Fitting an antibody Fv to a polymerase beta-like protein

This site asks a binder to cover greasy and charged surface at once. Exposed leucines, valines and a methionine lie close to acidic residues and a pair of helical arginines, so an antibody has to bury the hydrocarbon without stranding a charge away from water. The target is a polymerase beta-like region protein from the Microgenomates group, possibly just one domain of it. All structures and binding effects described here are computed, and none is measured.

Target sequence: MTDPVAISKKFINELTTAGIPVTKVYLYGSYAKGNAKSYSDIDICIISPNLGKDLVDEMVKLRQISRRVDDRIEALPFGIDDIDNPYDPLAAEIRRFGTQINFSH

Starting Fv: VH: QVQLQQPGAEVVKPGASVRLSCKASGYFFRVSVINWVKQRPGQGLEWIGNILAFKGQTNHNEKFKSKATLTADTSSSTAYMQLSSLTSDDSAVYYCARFNLARWALLYWGQGTTLTVSS VL: DVQMTQSPASLSVSVGETVTITCRASENIDKELAWYQQKQGKSPQLLVYAASKLEAGVPSRFSGSGSGTQYSLKINSLQSEDFGSYYCQHVNLRPATFGSGTKLEIK

Predicted starting complex, target first:
Amino acid sequence: MTDPVAISKKFINELTTAGIPVTKVYLYGSYAKGNAKSYSDIDICIISPNLGKDLVDEMVKLRQISRRVDDRIEALPFGIDDIDNPYDPLAAEIRRFGTQINFSH
Amino acid sequence: QVQLQQPGAEVVKPGASVRLSCKASGYFFRVSVINWVKQRPGQGLEWIGNILAFKGQTNHNEKFKSKATLTADTSSSTAYMQLSSLTSDDSAVYYCARFNLARWALLYWGQGTTLTVSS
Amino acid sequence: DVQMTQSPASLSVSVGETVTITCRASENIDKELAWYQQKQGKSPQLLVYAASKLEAGVPSRFSGSGSGTQYSLKINSLQSEDFGSYYCQHVNLRPATFGSGTKLEIK
């Protein structure tokens, strides 16, 4: 049985070890809405002061880390202010239906 | 239920420009990385470039940098590729495809638009 | 940029045979390699991702393998619906590179 919270916490640990400061993390998509299937992607939004600048480079960096954790992880890089953008429907979905992951730092 | 809808055919004159469309459904378009791929008759697949829909950030195969302009309209969930200064070498099938971040691969493909450049 | 060398360019085989298609990268791509099938007149479809993982709904007679610079797609007990073209791809988001393709024809 998939535990997306445990997977997210392991991913956060790997990000921190790689030198990416993590401010907040949201689980979103089907796992946050409770309708995930066993093959579903694990949609994780990473909020960091070091992200939100060059999405392509950031997605490549996050992929290199996430593949060591679980190859179902779809990591979305957000800058600090991206989650609060009122004109972004995805940010609104994450705020409405996302599950914030609690972690130590 | 992700779908990418492309017009089936376009016929244009040499020297003109054309704008090819790729309409997404069943998915948040904003997180899409839409890729464009060229295939001439009997030939292989050739990557043109991609666009990150919500930021408008684009990347191109250097070969197509002056030929293709990639844009996206998030309000209509549509990606566009404009091809300029058309010649017979531009006659091909053009696919749009959505990149999947978990698979690190092009998972969903449109049906392709057949572009014919003809006098 | 990573160059992808795919072989063979074409292969004429019978139903029931085992086929192997290879793809060589100019540098280590650490298993970031996908395989696509394209049937005549159709869009490509993802078969294998991360070198060895089958996309949902892909028959188990397909398998991918490899590491470093050398990768293979194997089709055991070929079926009539398997004929078409096969492409490997390394994606780096800038740029993405396809192999030249392999046309798999009925004998």
């Amino acid at each position: 049985m998939t535990d997306p919270v445990a997977i997210s916490k392991k991913f956060i640990n790997e990000l921190t070890t790689a030198g990416i400061p993590v401010t907040k993390v949201y689980l979103y998509g089907s796992y946050a809405k409770g309708n995930a299937k066993s093959y579903s992607d694990i949609d994780i939004c990473i909020i960091s002061p070091n992200l939100g600048k060059d999405l392509v480079d950031e997605m490549v960096k996050l992929r290199q880390i996430s593949r060591r954790v679980d190859d179902r992880i779809e990591a979305l890089p957000f800058g600090i202010d991206d989650i609060d953008n009122p004109y972004d429907p995805l940010a609104a979905e994450i705020r409405r239906f996302g599950t914030q992951i609690n972690f130590s730092h | 239920q992700v779908q990418l809808q492309q017009p089936g055919a376009e016929v244009v004159k040499p020297g003109a420009s054309v704008r090819l469309s790729c309409k997404a459904s069943g998915y948040f378009f904003r997180v899409s990385v839409i890729n464009w791929v060229k295939q001439r008759p009997g030939q292989g697949l050739e990557w043109i470039g991609n666009i990150l829909a919500f930021k408008g950030q684009t990347n191109h195969n250097e070969k197509f940098k002056s030929k293709a302009t990639l844009t996206a309209d998030t309000s209509s969930s549509t990606a566009y590729m404009q091809l300029s200064s058309l010649t017979s070498d531009d006659s091909a099938v053009y696919y749009c495809a959505r990149f999947n971040l978990a698979r690190w691969a092009l998972l969903y493909w449109g049906q392709g638009t057949t572009l014919t450049v003809s006098s | 940029d990573v160059q992808m060398t795919q072989s063979p360019a074409s292969l004429s085989v019978s139903v029931g045979e085992t086929v192997t298609i290879t793809c060589r990268a100019s540098e280590n791509i650490d298993k970031e390699l996908a395989w696509y099938q394209q049937k005549q007149g159709k869009s490509p479809q993802l078969l294998v991702y991360a070198a060895s993982k089958l996309e949902a709904g892909v028959p188990s007679r397909f398998s991918g393998s490899g590491s470093g610079t050398q990768y293979s797609l194997k089709i055991n007990s070929l079926q009539s619906e398997d004929f078409g073209s096969y492409y490997c791809q390394h994606v780096n988001l800038r740029p993405a590179t396809f192999g030249s393709g392999t046309k798999l024809e009925i004998k």

Numbering runs sequentially along each chain, without an antibody numbering scheme. Each variant makes one swap in the incumbent, the best design so far, and is compared with it.

Under heavy-chain V31S, predicted affinity for the target goes up. In CDR-H1, Val31 packs against target Leu76 and Leu90, whereas the smaller, polar serine only grazes Leu90. Elsewhere, heavy-chain Arg98 gains a salt bridge to target Glu74. Giving up hydrophobic contact usually costs something, so the benefit may come from letting the neighboring loops settle differently. This variant becomes the incumbent.

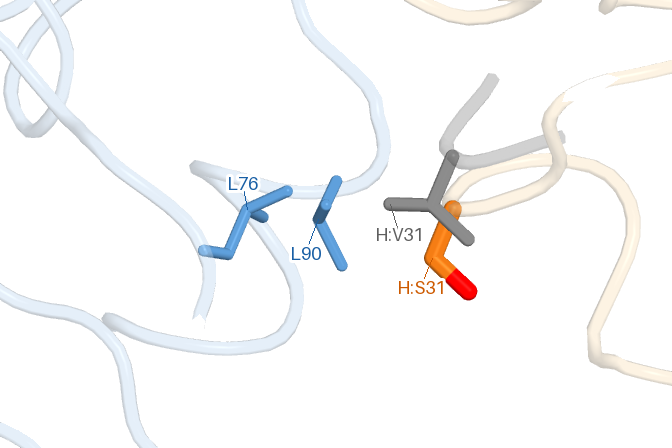
Heavy-chain V31S beside target Leu76 and Leu90, with the old side chain gray, the new one orange and target residues blue. These views use one predicted model apiece and draw its polar contacts as dashes; the text goes by what most predictions agree on, which may be fewer bonds.

For binding to the target, heavy-chain L52G is predicted to be very harmful. Leu52 in CDR-H2 rests on target Leu55 and Met59, while glycine scarcely reaches Leu55 and Val56. Heavy-chain Val33 and Gln57 pick up some packing, but heavy-chain Lys55 loses its contacts with target Leu55 and Asp82, and heavy-chain Leu101 loses its backbone hydrogen bond to Glu74. Removing the side chain probably takes away a support that seats the binder on this hydrophobic helix. Leu52 stays.

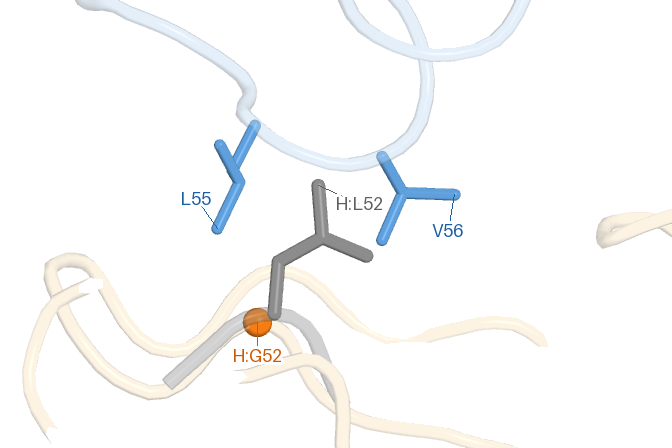
Heavy-chain L52G near target Leu55 and Val56, with the old binder laid onto the new pose.

Honestly, the heavy-chain L52N mutant looks like a large step backward in the model. Asparagine still packs on target Leu55, but contact with Met59 goes and the pose shifts. Heavy-chain Arg30 and Phe54 find new partners, while CDR-H3 loses its salt bridge and backbone hydrogen bond to target Glu74 and its hydrogen bond to Asp41. Asparagine is close to leucine in shape, which suggests that its polar amide is a poor match for this surface. The incumbent stands.

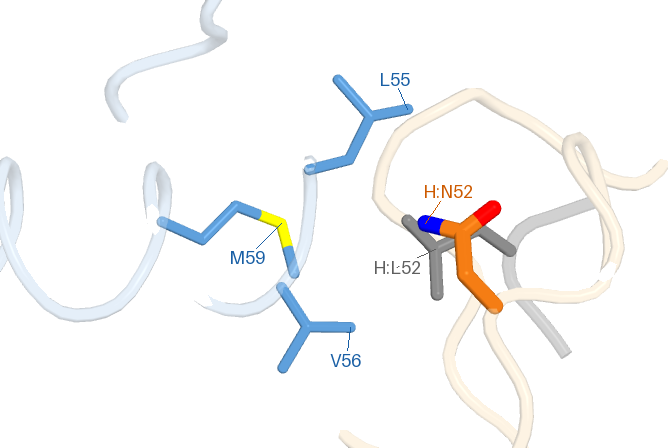
Heavy-chain L52N with target Leu55, Val56 and Met59.

When light-chain E32D is applied, modelled contact with the target should weaken. Glu32 in CDR-L1 both packs against target Arg63 and Arg67 and forms salt bridges with them. Aspartate, one methylene shorter, keeps the bridges but loses the packing, and heavy-chain Ala102 loses its backbone hydrogen bond to Arg63. Reach seems to matter along with charge, perhaps because glutamate holds Arg63 where CDR-H3 can also use it. Glutamate is retained.

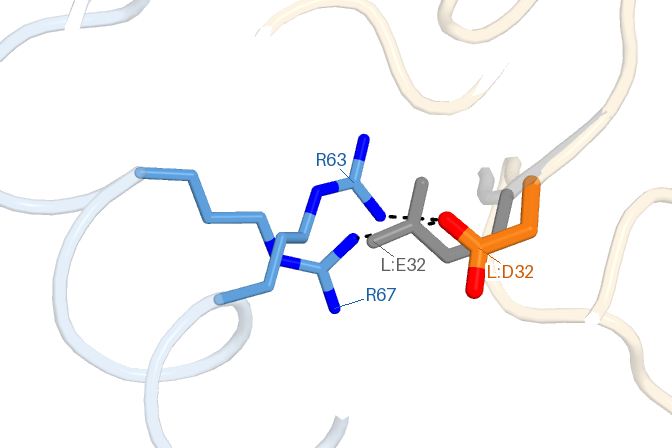
Light-chain E32D with target Arg63 and Arg67.

If heavy-chain R103K is made, the binder is expected to bind the target better. Arg103 in CDR-H3 forms a salt bridge with target Asp41, which lysine gives up, making only a glancing contact with Arg63. The gains lie elsewhere: heavy-chain Ser31 packs on target Tyr28, heavy-chain Thr74 packs on Pro89, and light-chain Tyr49 hydrogen bonds to Asp71. The bulky guanidinium may have been holding the Fv away from a closer overall fit. The new incumbent carries both V31S and R103K.

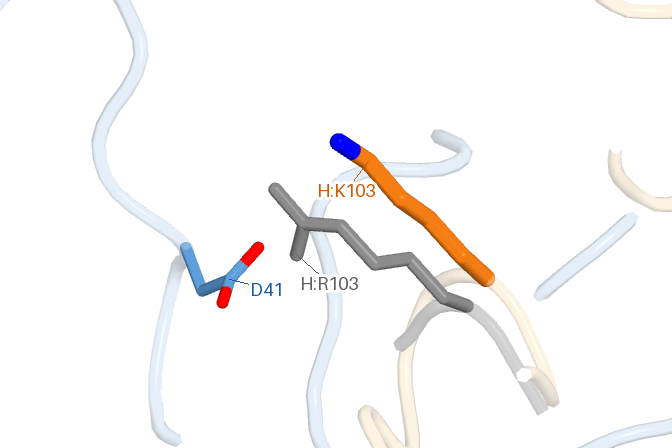
Heavy-chain R103K with target Asp41.

Under heavy-chain L101V, predicted affinity drops sharply. Leu101 in CDR-H3 packs on target Met59, Glu74 and Leu76, and its backbone hydrogen bonds to Glu74. Valine keeps only the packing on Glu74, and heavy-chain Tyr27 and Thr74 lose their contacts with target Gly29 and Pro89. Valine is hydrophobic too, but it is shorter and branches next to the backbone, so it probably cannot span the space between the target's helix and strand. Leucine stays.

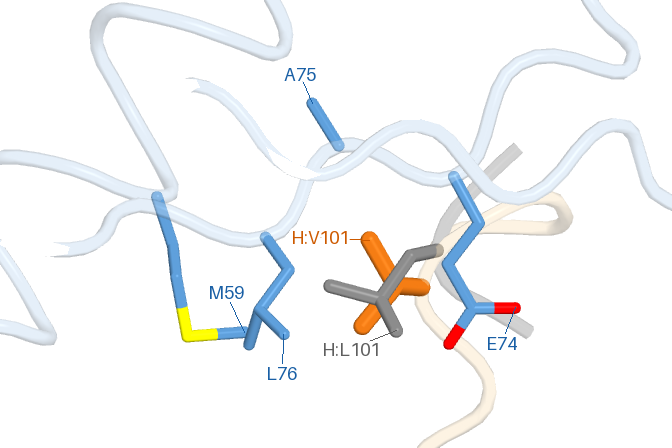
Heavy-chain L101V among target Met59, Glu74, Ala75 and Leu76.

For binding to the target, heavy-chain Y27Q is predicted to be harmful. In this incumbent, Tyr27 in CDR-H1 lies against target Gly29 and Ser30, whereas glutamine finds no lasting contact. Heavy-chain Ser31 and Thr74 also lose their packing on target Tyr28 and Pro89, and heavy-chain Lys55 loses a salt bridge to Asp88. The spread of these losses suggests that a flexible, polar side chain here supports the loop less well. The swap is dropped.

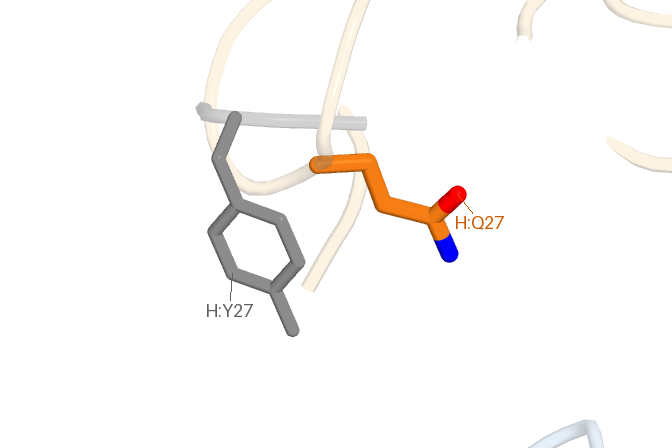
Heavy-chain Y27Q, with the old binder laid onto the new pose and no target residue close enough to draw.

Honestly, the heavy-chain A102F mutant looks like a major step backward by prediction. Ala102 in CDR-H3 tucks against target Arg72 and Ile73 while its backbone hydrogen bonds to Arg63. With phenylalanine, the complex cannot be placed reliably, so there are no new contacts to interpret. The likeliest reading is that a ring has no room where the loop runs this close to the target. The incumbent is unchanged.

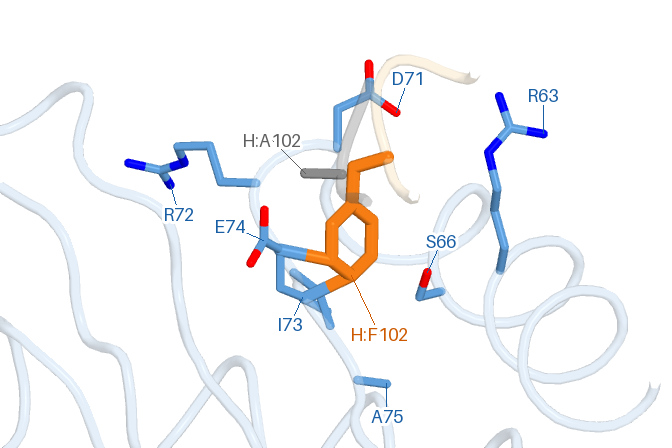
Heavy-chain A102F with target residues including Arg63, Asp71, Arg72, Ile73 and Glu74.

When heavy-chain A102G is applied, modelled contact with the target should strengthen. Glycine gives up alanine's packing on target Arg72 and Ile73 but keeps the backbone hydrogen bond to Arg63. Heavy-chain Asn100 gains a hydrogen bond to target Glu74, and heavy-chain Phe28 now packs on Gly29. Taken with the phenylalanine result, this suggests a tight spot where even a methyl group hinders the loop, though glycine's backbone freedom may also help. A102G joins the earlier two swaps in the incumbent.

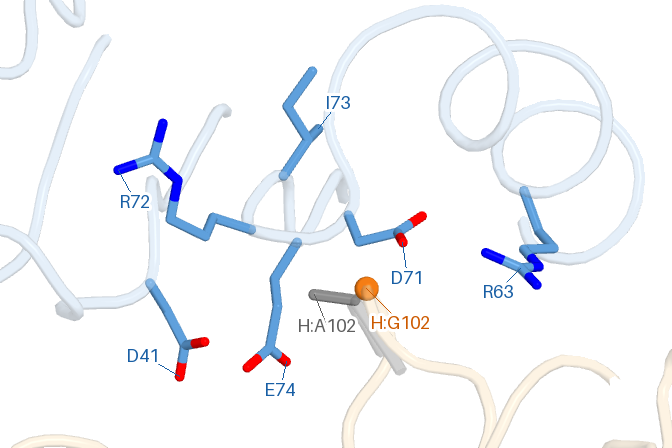
Heavy-chain A102G with target Asp41, Arg63 and the stretch from Asp71 to Glu74.

If light-chain K53N is made, the binder is expected to bind the target about equally well. Lys53 in CDR-L2 packs on target Asp71 and forms a salt bridge with it, while asparagine has no consistent partner. The ion pair apparently contributes little, as is common when water competes for both charges. With nothing gained, lysine stays.

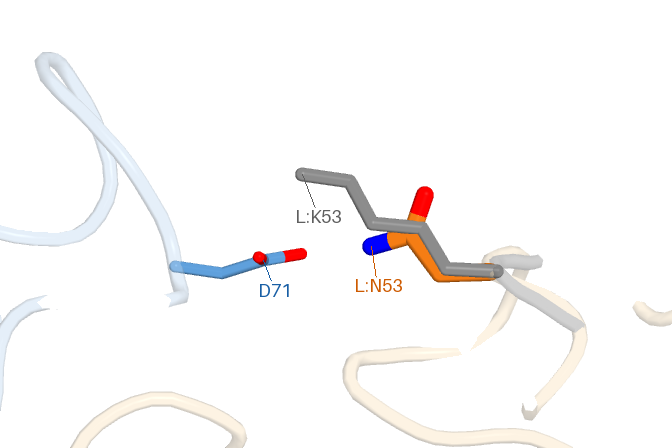
Light-chain K53N with target Asp71.

Under heavy-chain K55R, predicted affinity holds roughly steady. Lys55 in CDR-H2 packs on target Leu55, and arginine preserves that contact while adding salt bridges to target Asp82 and Asp88. The cost of stripping water from those charges and fixing a long side chain may cancel what the bridges offer. The swap is not carried forward.

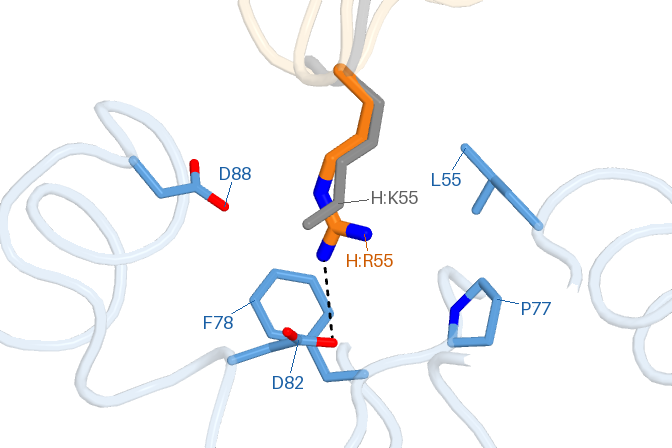
Heavy-chain K55R with target Leu55, Phe78, Asp82 and Asp88.

For binding to the target, heavy-chain L52I is predicted to be inconsequential. Isoleucine keeps leucine's packing on target Leu55 but not on Met59, and heavy-chain Phe54 loses its own contact with Leu55. Since isoleucine and asparagine both lose Met59 yet fare so differently, that contact is unlikely to be the deciding one. All three swaps at this position fit a need for nonpolar bulk against target Leu55, with some latitude in shape. The incumbent keeps leucine.

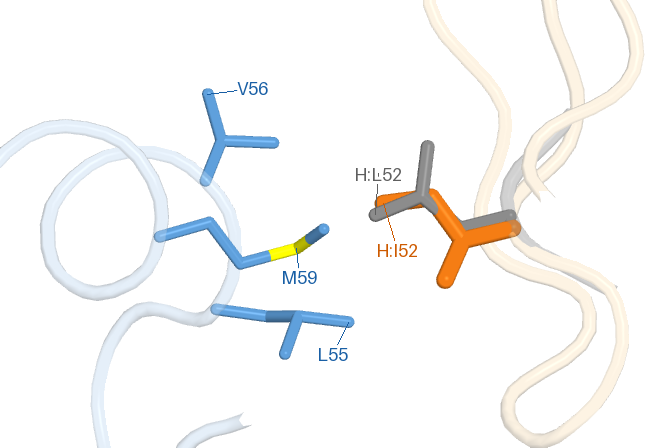
Heavy-chain L52I with target Leu55, Val56 and Met59.

Honestly, the heavy-chain N100G mutant looks like a step backward in the model. Asn100 in CDR-H3 hydrogen bonds to target Asp41 and Glu74, whereas glycine just brushes Glu74. New salt bridges, from heavy-chain Arg98 to target Asp41 and from light-chain Arg94 to Asp57, do not make up the difference. A neutral amide seems well suited to these two carboxylates, and a second glycine could also leave the loop too mobile. Asparagine is retained.

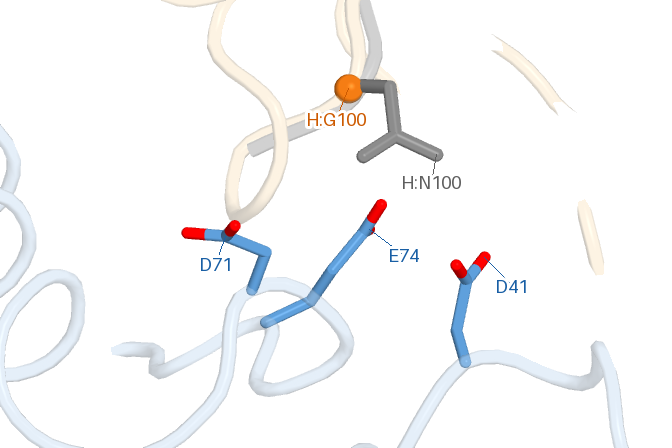
Heavy-chain N100G with target Asp41, Asp71 and Glu74.

When heavy-chain R30W is applied, modelled contact with the target should persist essentially unchanged. Arg30 in CDR-H1 packs on target Pro89 and Leu90 and forms a salt bridge with Glu93. Tryptophan keeps the packing without the bridge, and heavy-chain Leu101 loses its backbone hydrogen bond to Glu74. Either arginine's long stem or an indole ring appears able to cover this patch, so the charge looks optional. The incumbent stands.

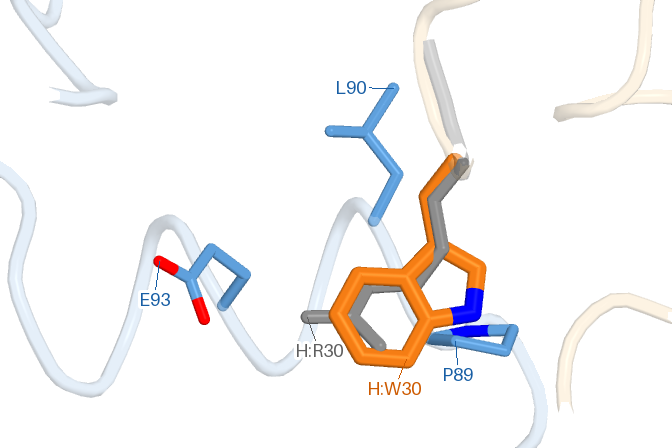
Heavy-chain R30W with target Pro89, Leu90 and Glu93.

If heavy-chain Y27L is made, the binder is expected to bind about as well as before. In the present incumbent, Tyr27 only skims target Glu93, and leucine makes no stable contact. Heavy-chain Phe28 trades its packing on target Gly29 for Tyr28 and Leu90. Leucine may support the loop in a way glutamine does not, but the two are tested in different incumbents, and tyrosine has less contact to lose here. Tyrosine stays.

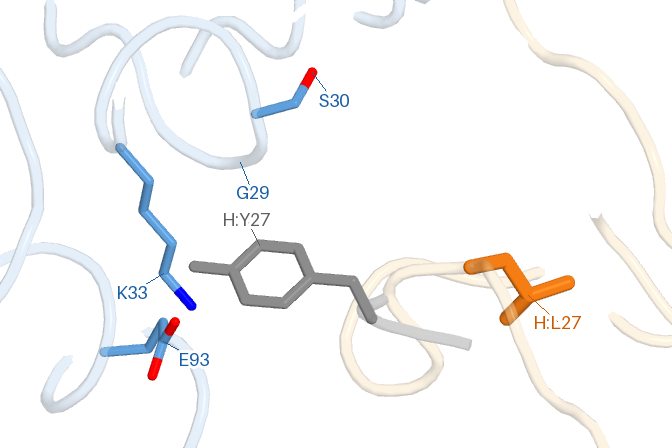
Heavy-chain Y27L with target Gly29, Ser30, Lys33 and Glu93.

The best design overall carries heavy-chain V31S, A102G and R103K, with the light chain unchanged. Its predicted binding is far better than that of the starting Fv, and its interface is modelled with confidence.

Final Fv: VH: QVQLQQPGAEVVKPGASVRLSCKASGYFFRSSVINWVKQRPGQGLEWIGNILAFKGQTNHNEKFKSKATLTADTSSSTAYMQLSSLTSDDSAVYYCARFNLGKWALLYWGQGTTLTVSS VL: DVQMTQSPASLSVSVGETVTITCRASENIDKELAWYQQKQGKSPQLLVYAASKLEAGVPSRFSGSGSGTQYSLKINSLQSEDFGSYYCQHVNLRPATFGSGTKLEIK

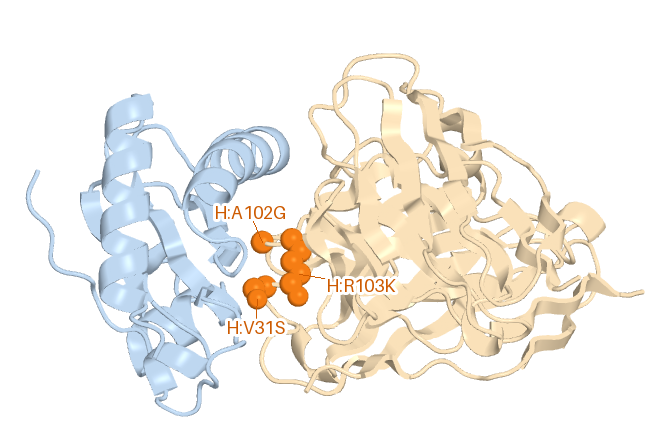
The whole final complex, with the target pale blue, the binder pale orange and side chains that differ from the start shown as orange spheres.

The predictions favor a hydrophobic center on target Leu55, Met59 and Leu76, met by leucine or isoleucine at heavy-chain 52 and leucine at heavy-chain 101. Beside it, they favor heavy-chain Asn100 hydrogen bonding to target Asp41 and Glu74, and the full reach of light-chain Glu32 toward Arg63 and Arg67. Heavy-chain Arg98, Phe54 and Trp104 and light-chain Asp30 and Leu93 also contact the target in the final model, but no variant tests them.

Elsewhere the predictions favor less bulk, with serine at heavy-chain 31, glycine at 102 and lysine at 103, each of which gives up a direct contact while others form nearby. Heavy-chain 30 accepts arginine or tryptophan, and heavy-chain 27 tolerates leucine, while adding salt bridges at heavy-chain 55 or removing one at light-chain 53 makes little computed difference. The swaps to avoid are those that strip or polarize heavy-chain 52, shorten heavy-chain 101 or light-chain 32, remove the amide at heavy-chain 100, put glutamine at heavy-chain 27, or force a ring into heavy-chain 102.